Designing a minibinder against a gammaproteobacterial helicase

A tryptophan stands out from a helix at this site, flanked by other hydrophobic side chains and bordered by lysines and arginines. The target is a helicase from Gammaproteobacteria, possibly just one domain of it, and the binder is a 67-residue miniprotein. Every structure here, and every gain, loss or tie, is computed rather than measured.

Target sequence: MKFKLLLWALGFMMKRASRKNPTFQKTLEGQDLTFQLSSKDGVARHYIVKGKQVYPVAGTTTEPTFELSFSSATKGFEILTAKNTQEAFMRGVQEQNIVATGDLSKVMWFQTMTRAMKG

Starting binder: SSSDAETFLNLVKYLIANGNTEKAIDKLQEFVDRVDEEGEDEDDDELEEIAEEILYILIYIDEEEDD

Co-folded model of the target and the binder:
Amino acid sequence: MKFKLLLWALGFMMKRASRKNPTFQKTLEGQDLTFQLSSKDGVARHYIVKGKQVYPVAGTTTEPTFELSFSSATKGFEILTAKNTQEAFMRGVQEQNIVATGDLSKVMWFQTMTRAMKG
Amino acid sequence: SSSDAETFLNLVKYLIANGNTEKAIDKLQEFVDRVDEEGEDEDDDELEEIAEEILYILIYIDEEEDD
């Protein structure tokens, strides 16, 4: 429940940051990708990044550039709202609460982009 | 629609203040589902404000549950 709301809200926060946050705007330069955030218990959204803009979309896409799949919506919420998101992400991967698939080089871009948002 | 969004958020905050957190979450989910299904005609600025308020609400509720 909370995770679906979080993914929805994050989409609009990224849209706002693409227009109002110069640090975030810089992370979008040259990026043309689609990433998906999902949980094993069925929550999903994907985000199209192109033209220095972010377009959030409900549900799944068939071939995202990369996907972060969380073991549960509860774990997804905990990791994305953690005070130190990088540390929580690394621990999530180590404990198999996050599975990253696709172009894994873009996962580093995701971490850079989320740091730039300043939440 | 903008006055409807403010009225809606005030209802959600009222429910939380009265201890009806589960119902507040249900109302938020109904709103998000409606936006996703119907593509509401709200401009991006209004949806961004609602999204920011939702983030604050979610973090507030999560901190209360951890105590």

The binder's second and third helices meet the target around that tryptophan, Trp8. All mutations are in the binder. Each mutant is made from the incumbent, the best design so far, and its mutations are carried forward only if it outranks that design.

1. What comes of Leu47→Ile + Leu55→Val, both in the third helix? Predicted binding is about the same. Ile47 lies against target Trp8 and Phe12, as leucine did, while the shorter Val55 keeps target Met13 and trades Ala9 for Leu6. Elsewhere, binder Asp36 gains a hydrogen bond to target Trp8, and binder Asp33 loses its salt bridge to target Lys4. Both replacements are hydrophobic, which probably preserves the fit. The starting design remains the incumbent.

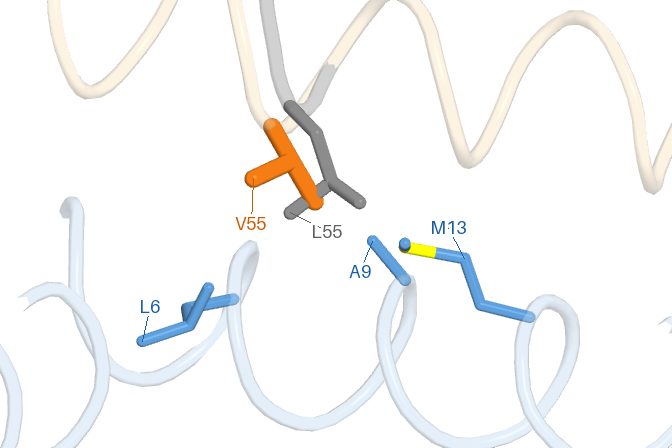
Leu55→Val beside target Leu6, Ala9 and Met13, with the old side chain gray, the new one orange and target residues blue. Throughout, dashed lines are the polar contacts of just the one model drawn; the description keeps to bonds found in a majority of the models.

2. How does the third helix take Leu47→Met + Leu58→Arg? This mutant is far less likely to bind, by the model, and is discarded. Met47 still covers target Trp8 and Phe12. Leu58, however, was nestled among target Lys2, Leu5, Leu6 and Phe77, and arginine finds no lasting partner. A positive charge would suit that greasy spot beside a lysine poorly, making Arg58 the likelier cause, though neither mutation is tested alone.

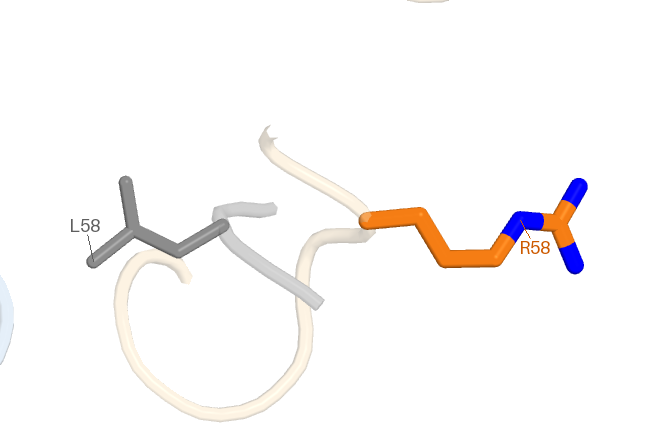
Leu58→Arg, with the old binder superimposed on the new pose.

3. What about Val35→Met + Glu65→Phe, in the second and third helices? The pair is no better or worse as a predicted binder, so the incumbent stays. Methionine takes over valine's contact with target Trp8. Phenylalanine gives up the salt bridge from Glu65 to target Lys2 and makes no consistent contact in return. That bridge, near the binder's end, seems dispensable, unless the two mutations offset each other.

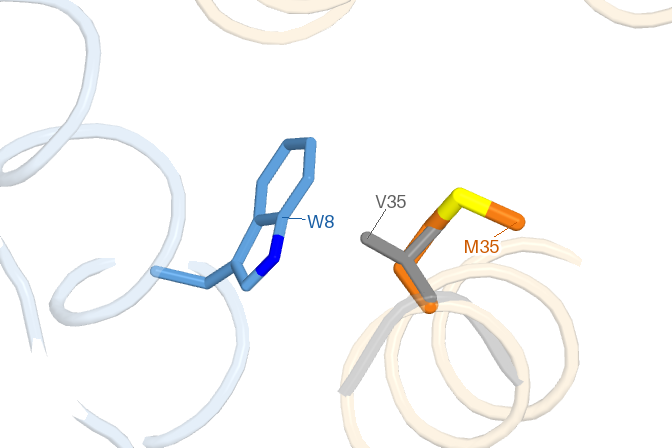
Val35→Met next to target Trp8.

4. Does the charge reversal Glu63→Arg matter? By the model, binding is about as likely as before, and the mutation is not kept. Glu63, late in the third helix, had no regular partner on the target. Arginine comes near target Lys83, a pairing of like charges, but at the rim water may screen the repulsion.

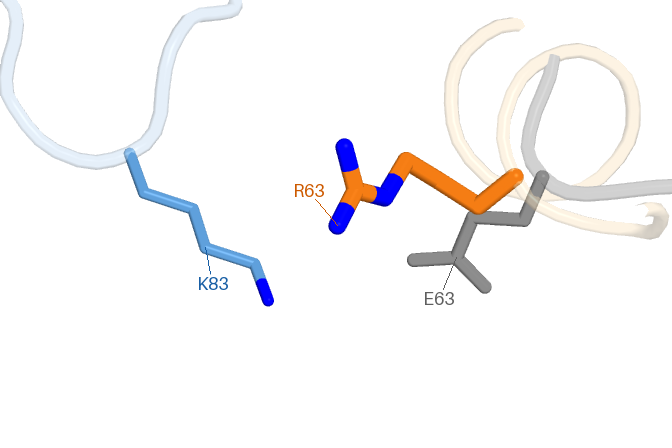
Glu63→Arg and target Lys83.

5. What happens with Leu47→Asn on its own? The mutant is predicted to bind about equally well, leaving the incumbent in place. Asparagine touches target Trp8 and Phe12 just as leucine did, although binder Gln29 loses contact with target Lys4. Burying an amide is usually costly, so this tolerance suggests that position 47 is partly open to water.

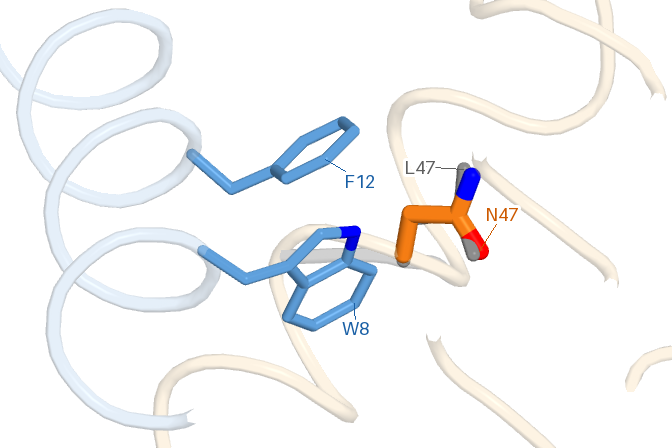
Leu47→Asn with target Trp8 and Phe12.

6. How does Gln29→Ser + Phe31→Tyr fare in the second helix? It is a better predicted binder and becomes the incumbent. Gln29 simply rested against target Lys4, whereas serine hydrogen-bonds to that residue and touches target Met1. Tyr31 keeps the aromatic contact with target Trp8 while adding a hydroxyl. The new hydrogen bond is a plausible source of the gain, but the mutations come together and neither can take the credit alone.

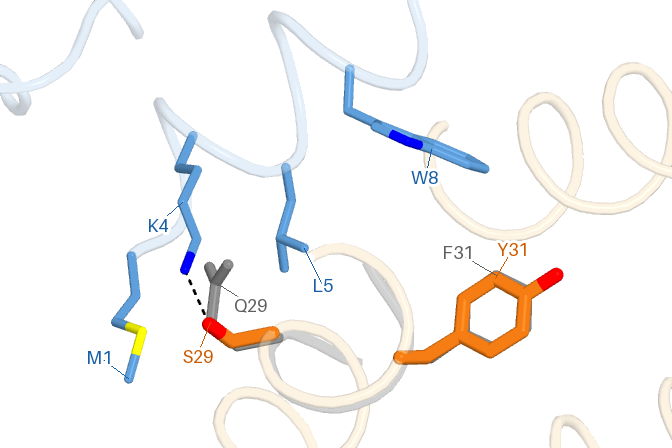
Gln29→Ser + Phe31→Tyr with target Met1, Lys4, Leu5 and Trp8.

7. What does Leu58→Ala do in the third helix? The model makes this mutant less likely to bind, so leucine stays. Of leucine's target partners, Lys2, Leu5, Leu6 and Phe77, alanine reaches only Phe77. Binder Ile54 and Leu55 pick up target Leu5 and Leu6 respectively, but binder Ile25 and Val32 both lose Leu5. Taken with the arginine mutant, this suggests that the spot needs a sizeable hydrophobic side chain.

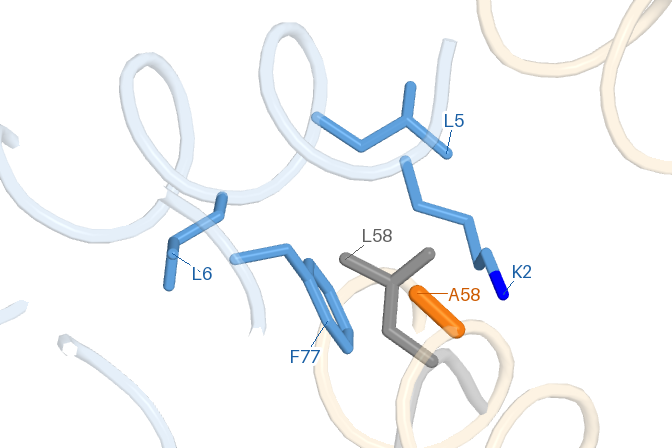
Leu58→Ala among target Lys2, Leu5, Leu6 and Phe77.

8. And Asp45→Val, early in the third helix? Predicted binding holds level, and the incumbent is unchanged. The aspartate formed a salt bridge with target Arg19, which valine only grazes. Binder Glu48 also pairs with that arginine, which may be why one acid can be spared.

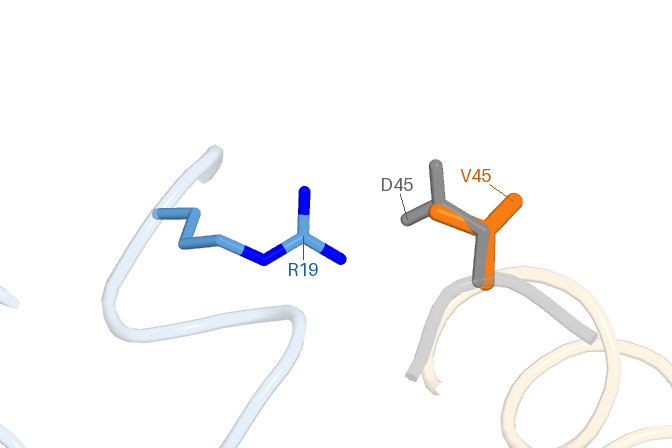
Asp45→Val near target Arg19.

9. What follows from Ile54→His, midway along the third helix? The mutant is a much poorer predicted binder and is dropped. Isoleucine sat against target Trp8. With histidine the model cannot place the binder reliably, so there are no new contacts to interpret. A polar ring may disrupt the hydrophobic packing around the tryptophan, or the packing of the binder's own helices.

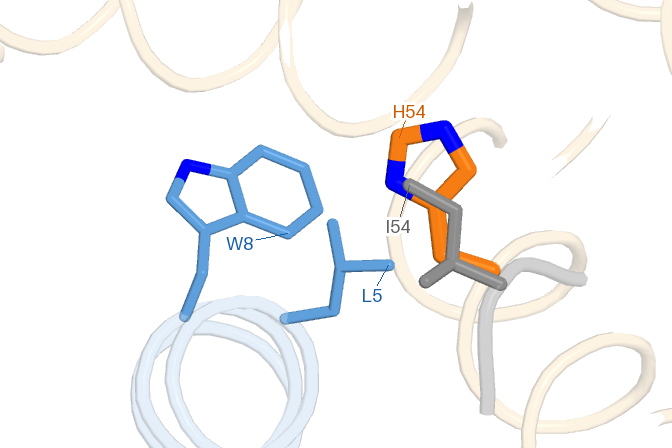
Ile54→His with target Leu5 and Trp8.

10. What is the effect of Ala51→Val, one turn earlier? It is predicted to bind worse, so alanine is retained. Ala51 fitted against target Trp8, Ala9 and Phe12, and valine loses Ala9. Binder Val35 also comes away from target Trp8, and binder Asp44 switches its salt bridge from target Lys15 to Arg19. The branched side chain probably takes too much room where the helices approach closely, shifting its neighbors.

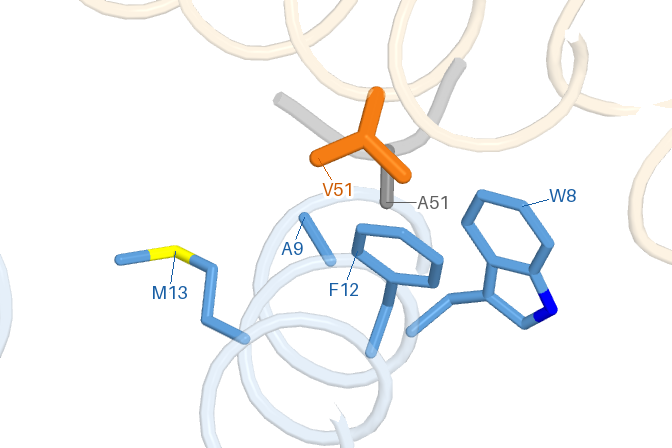
Ala51→Val facing target Trp8, Ala9, Phe12 and Met13.

11. Where does Asp44→Trp lead, at the start of the third helix? To a poorer predicted binder, which is set aside. Aspartate made a salt bridge with target Lys15, while tryptophan lies against Lys15 and Phe12 without one. The added hydrophobic contact apparently fails to repay the lost charge pair. Aspartate is also a good helix starter, which may contribute.

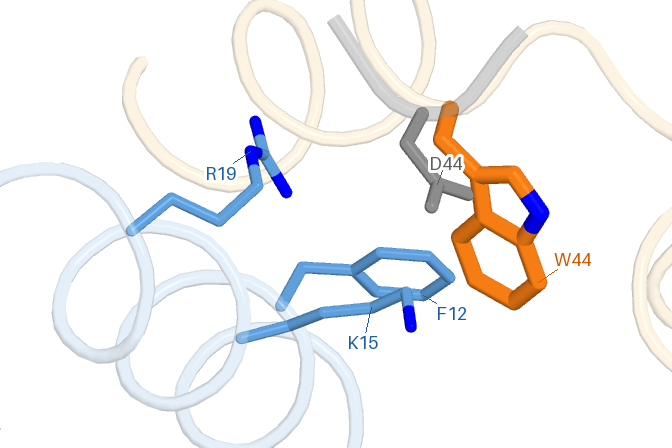
Asp44→Trp with target Phe12, Lys15 and Arg19.

12. How does Asp62→Lys play out, late in the third helix? This mutant is more likely to bind, by the model, and takes over as incumbent. Aspartate paired with target Lys2 and touched Phe77. Lysine gives up the salt bridge, keeps Phe77 and hydrogen-bonds to both the backbone and side chain of target Thr81. Binder Ile59 now meets Thr81 too, and binder Ile54 adds target Ala9. Lysine's long stem and terminal hydrogen-bond donor seem to anchor this end against a second target helix.

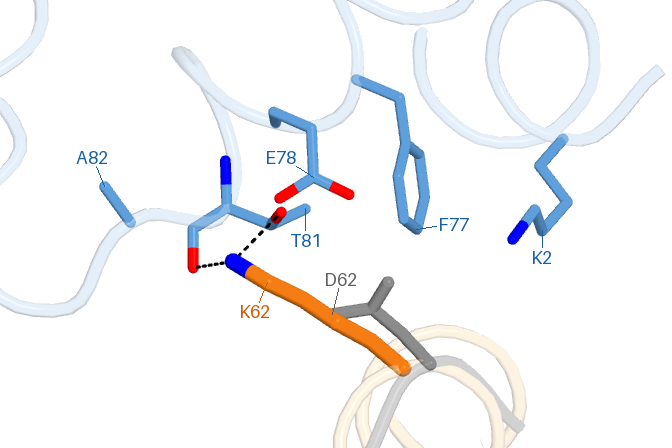
Asp62→Lys with target Lys2, Phe77, Glu78, Thr81 and Ala82.

13. Does Ile25→Leu make a difference in the second helix? Essentially none to predicted binding, so isoleucine stays. Both side chains rest against target Met1 and Lys2. They share size and hydrophobic character, and this edge of the site appears indifferent to where they branch.

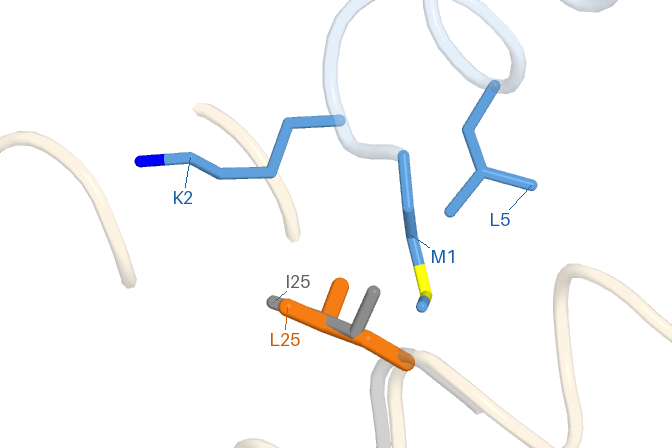
Ile25→Leu beside target Met1, Lys2 and Leu5.

14. What about Ile50→Val in the third helix? The model finds it about as likely to bind as the incumbent, which stands. Isoleucine touches target Trp8, and valine, one carbon smaller, still does. The extra carbon presumably adds little to the packing.

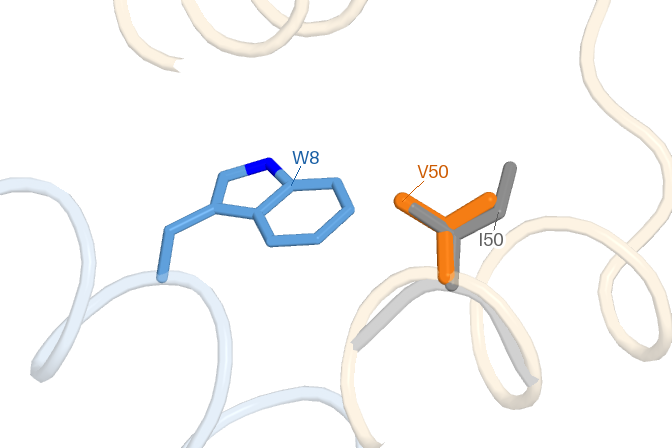
Ile50→Val next to target Trp8.

15. How is Asp26→Gln received in the second helix? The prediction is a tie, and the mutation is left behind. Aspartate and glutamine alike only brush target Met1. With so little contact, exchanging an acid for a neutral amide probably changes little that the target can sense.

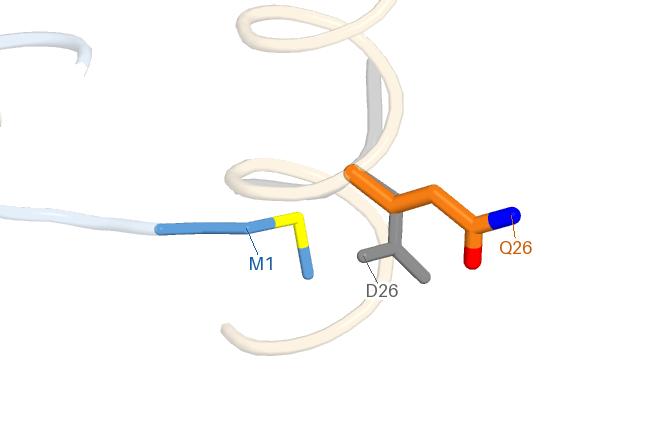
Asp26→Gln near target Met1.

16. What results from Ala24→Thr, in the same helix? The mutant is predicted to bind worse and is not adopted. Neither residue keeps up any contact with the target, and binder Ser29 merely moves its hydrogen bond from target Lys4 to the backbone of Met1. The contacts do not clearly explain the loss. Threonine is bulkier and a poorer helix former than alanine, so the cost may lie within the binder's fold.

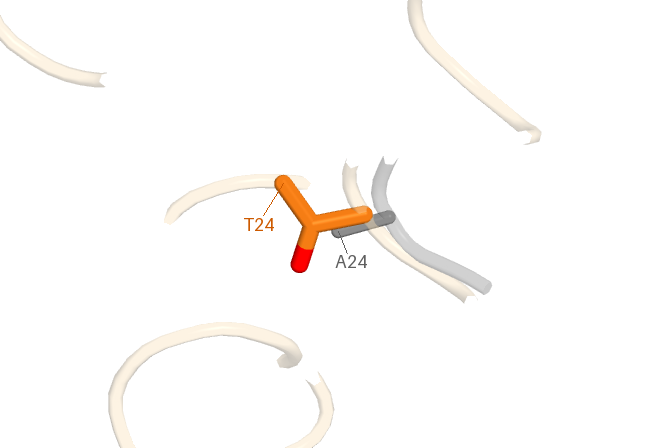
Ala24→Thr in the binder's second helix.

17. What does Leu55→Ile change in the third helix? Predicted binding stays much the same, as does the incumbent. Isoleucine keeps target Ala9 and exchanges Met13 for Leu10, while binder Ile54 gains target Leu5. As with the earlier valine, this broad hydrophobic patch seems to offer alternative partners to differently shaped side chains.

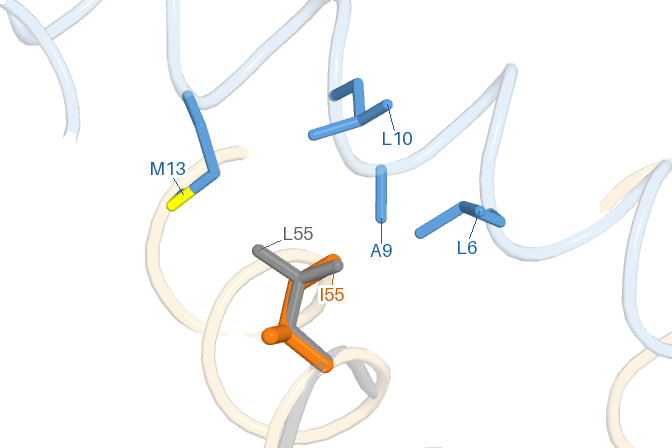
Leu55→Ile with target Leu6, Ala9, Leu10 and Met13.

18. How does Leu47→Asn behave alongside Ser29, Tyr31 and Lys62? It is an equally good predicted binder, near enough, and leucine is retained. Asparagine again preserves the contacts with target Trp8 and Phe12. Binder Ala51 adds target Phe12, and binder Ile54 adds Leu5. The same result in two backgrounds suggests that position 47 need not be hydrophobic.

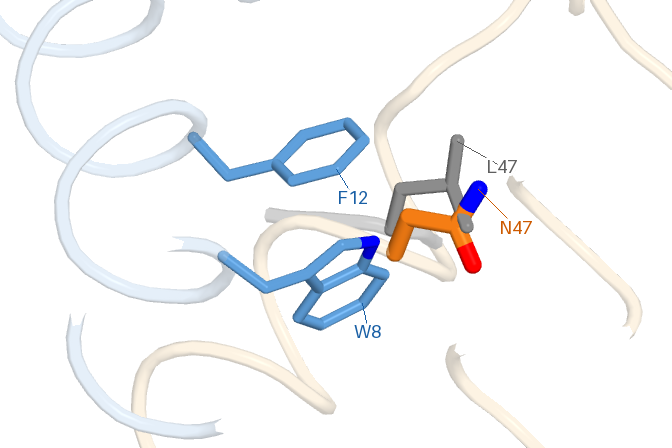
Leu47→Asn beside target Trp8 and Phe12.

19. What happens with Ala51→Gly? The mutant is predicted to bind about as well as the incumbent and does not replace it. Alanine's methyl group sat against target Trp8 and Ala9, whereas glycine only skims those two and Met13. Binder Ile54 gains target Leu5. Since valine was predicted to bind worse, staying small seems to matter more here than the methyl contact itself.

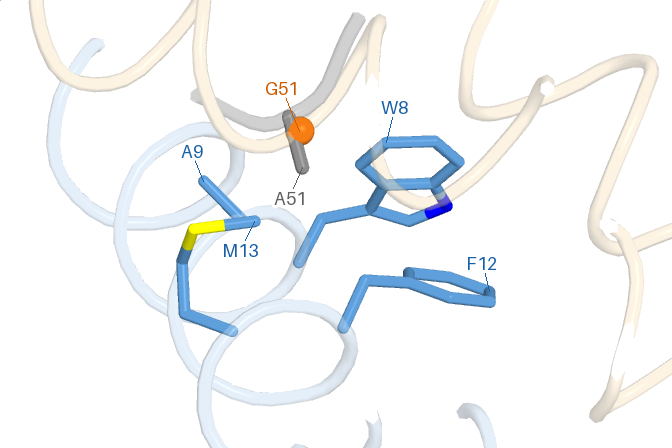
Ala51→Gly facing target Trp8, Ala9, Phe12 and Met13.

The best design overall is the twelfth mutant. It carries Gln29→Ser + Phe31→Tyr + Asp62→Lys and is a better predicted binder than the start, with a confidently modelled interface.

Final binder: SSSDAETFLNLVKYLIANGNTEKAIDKLSEYVDRVDEEGEDEDDDELEEIAEEILYILIYIKEEEDD

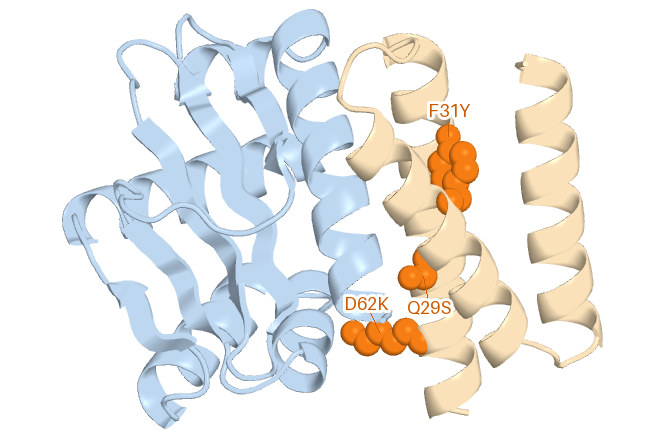
The whole final complex, with the target pale blue, the binder pale orange and side chains that differ from the start as orange spheres.

What this target wants, as far as the predictions go, is a close hydrophobic fit along its first helix. Binder Tyr31, Val32, Val35, Leu47, Ile50, Ala51 and Ile54 surround target Trp8, while binder Leu58 fills the space by target Leu5, Leu6 and Phe77. The predictions favor isoleucine over histidine at 54, a sizeable hydrophobic residue at 58 and alanine or glycine at 51. Positions 25, 50 and 55 accept similar aliphatic side chains, and 47 even accepts asparagine.

At the rim, the predictions favor Ser29 and Tyr31 as a pair, aspartate at 44 facing target Lys15, and lysine at 62 reaching target Thr81. Binder Asp33, Asp36, Glu48 and Glu52 also meet positive target residues, though they are never mutated, while the acids at 26, 45, 63 and 65 appear replaceable. The changes to avoid, by the model, are histidine at 54, alanine and probably arginine at 58, valine at 51, tryptophan at 44 and threonine at 24.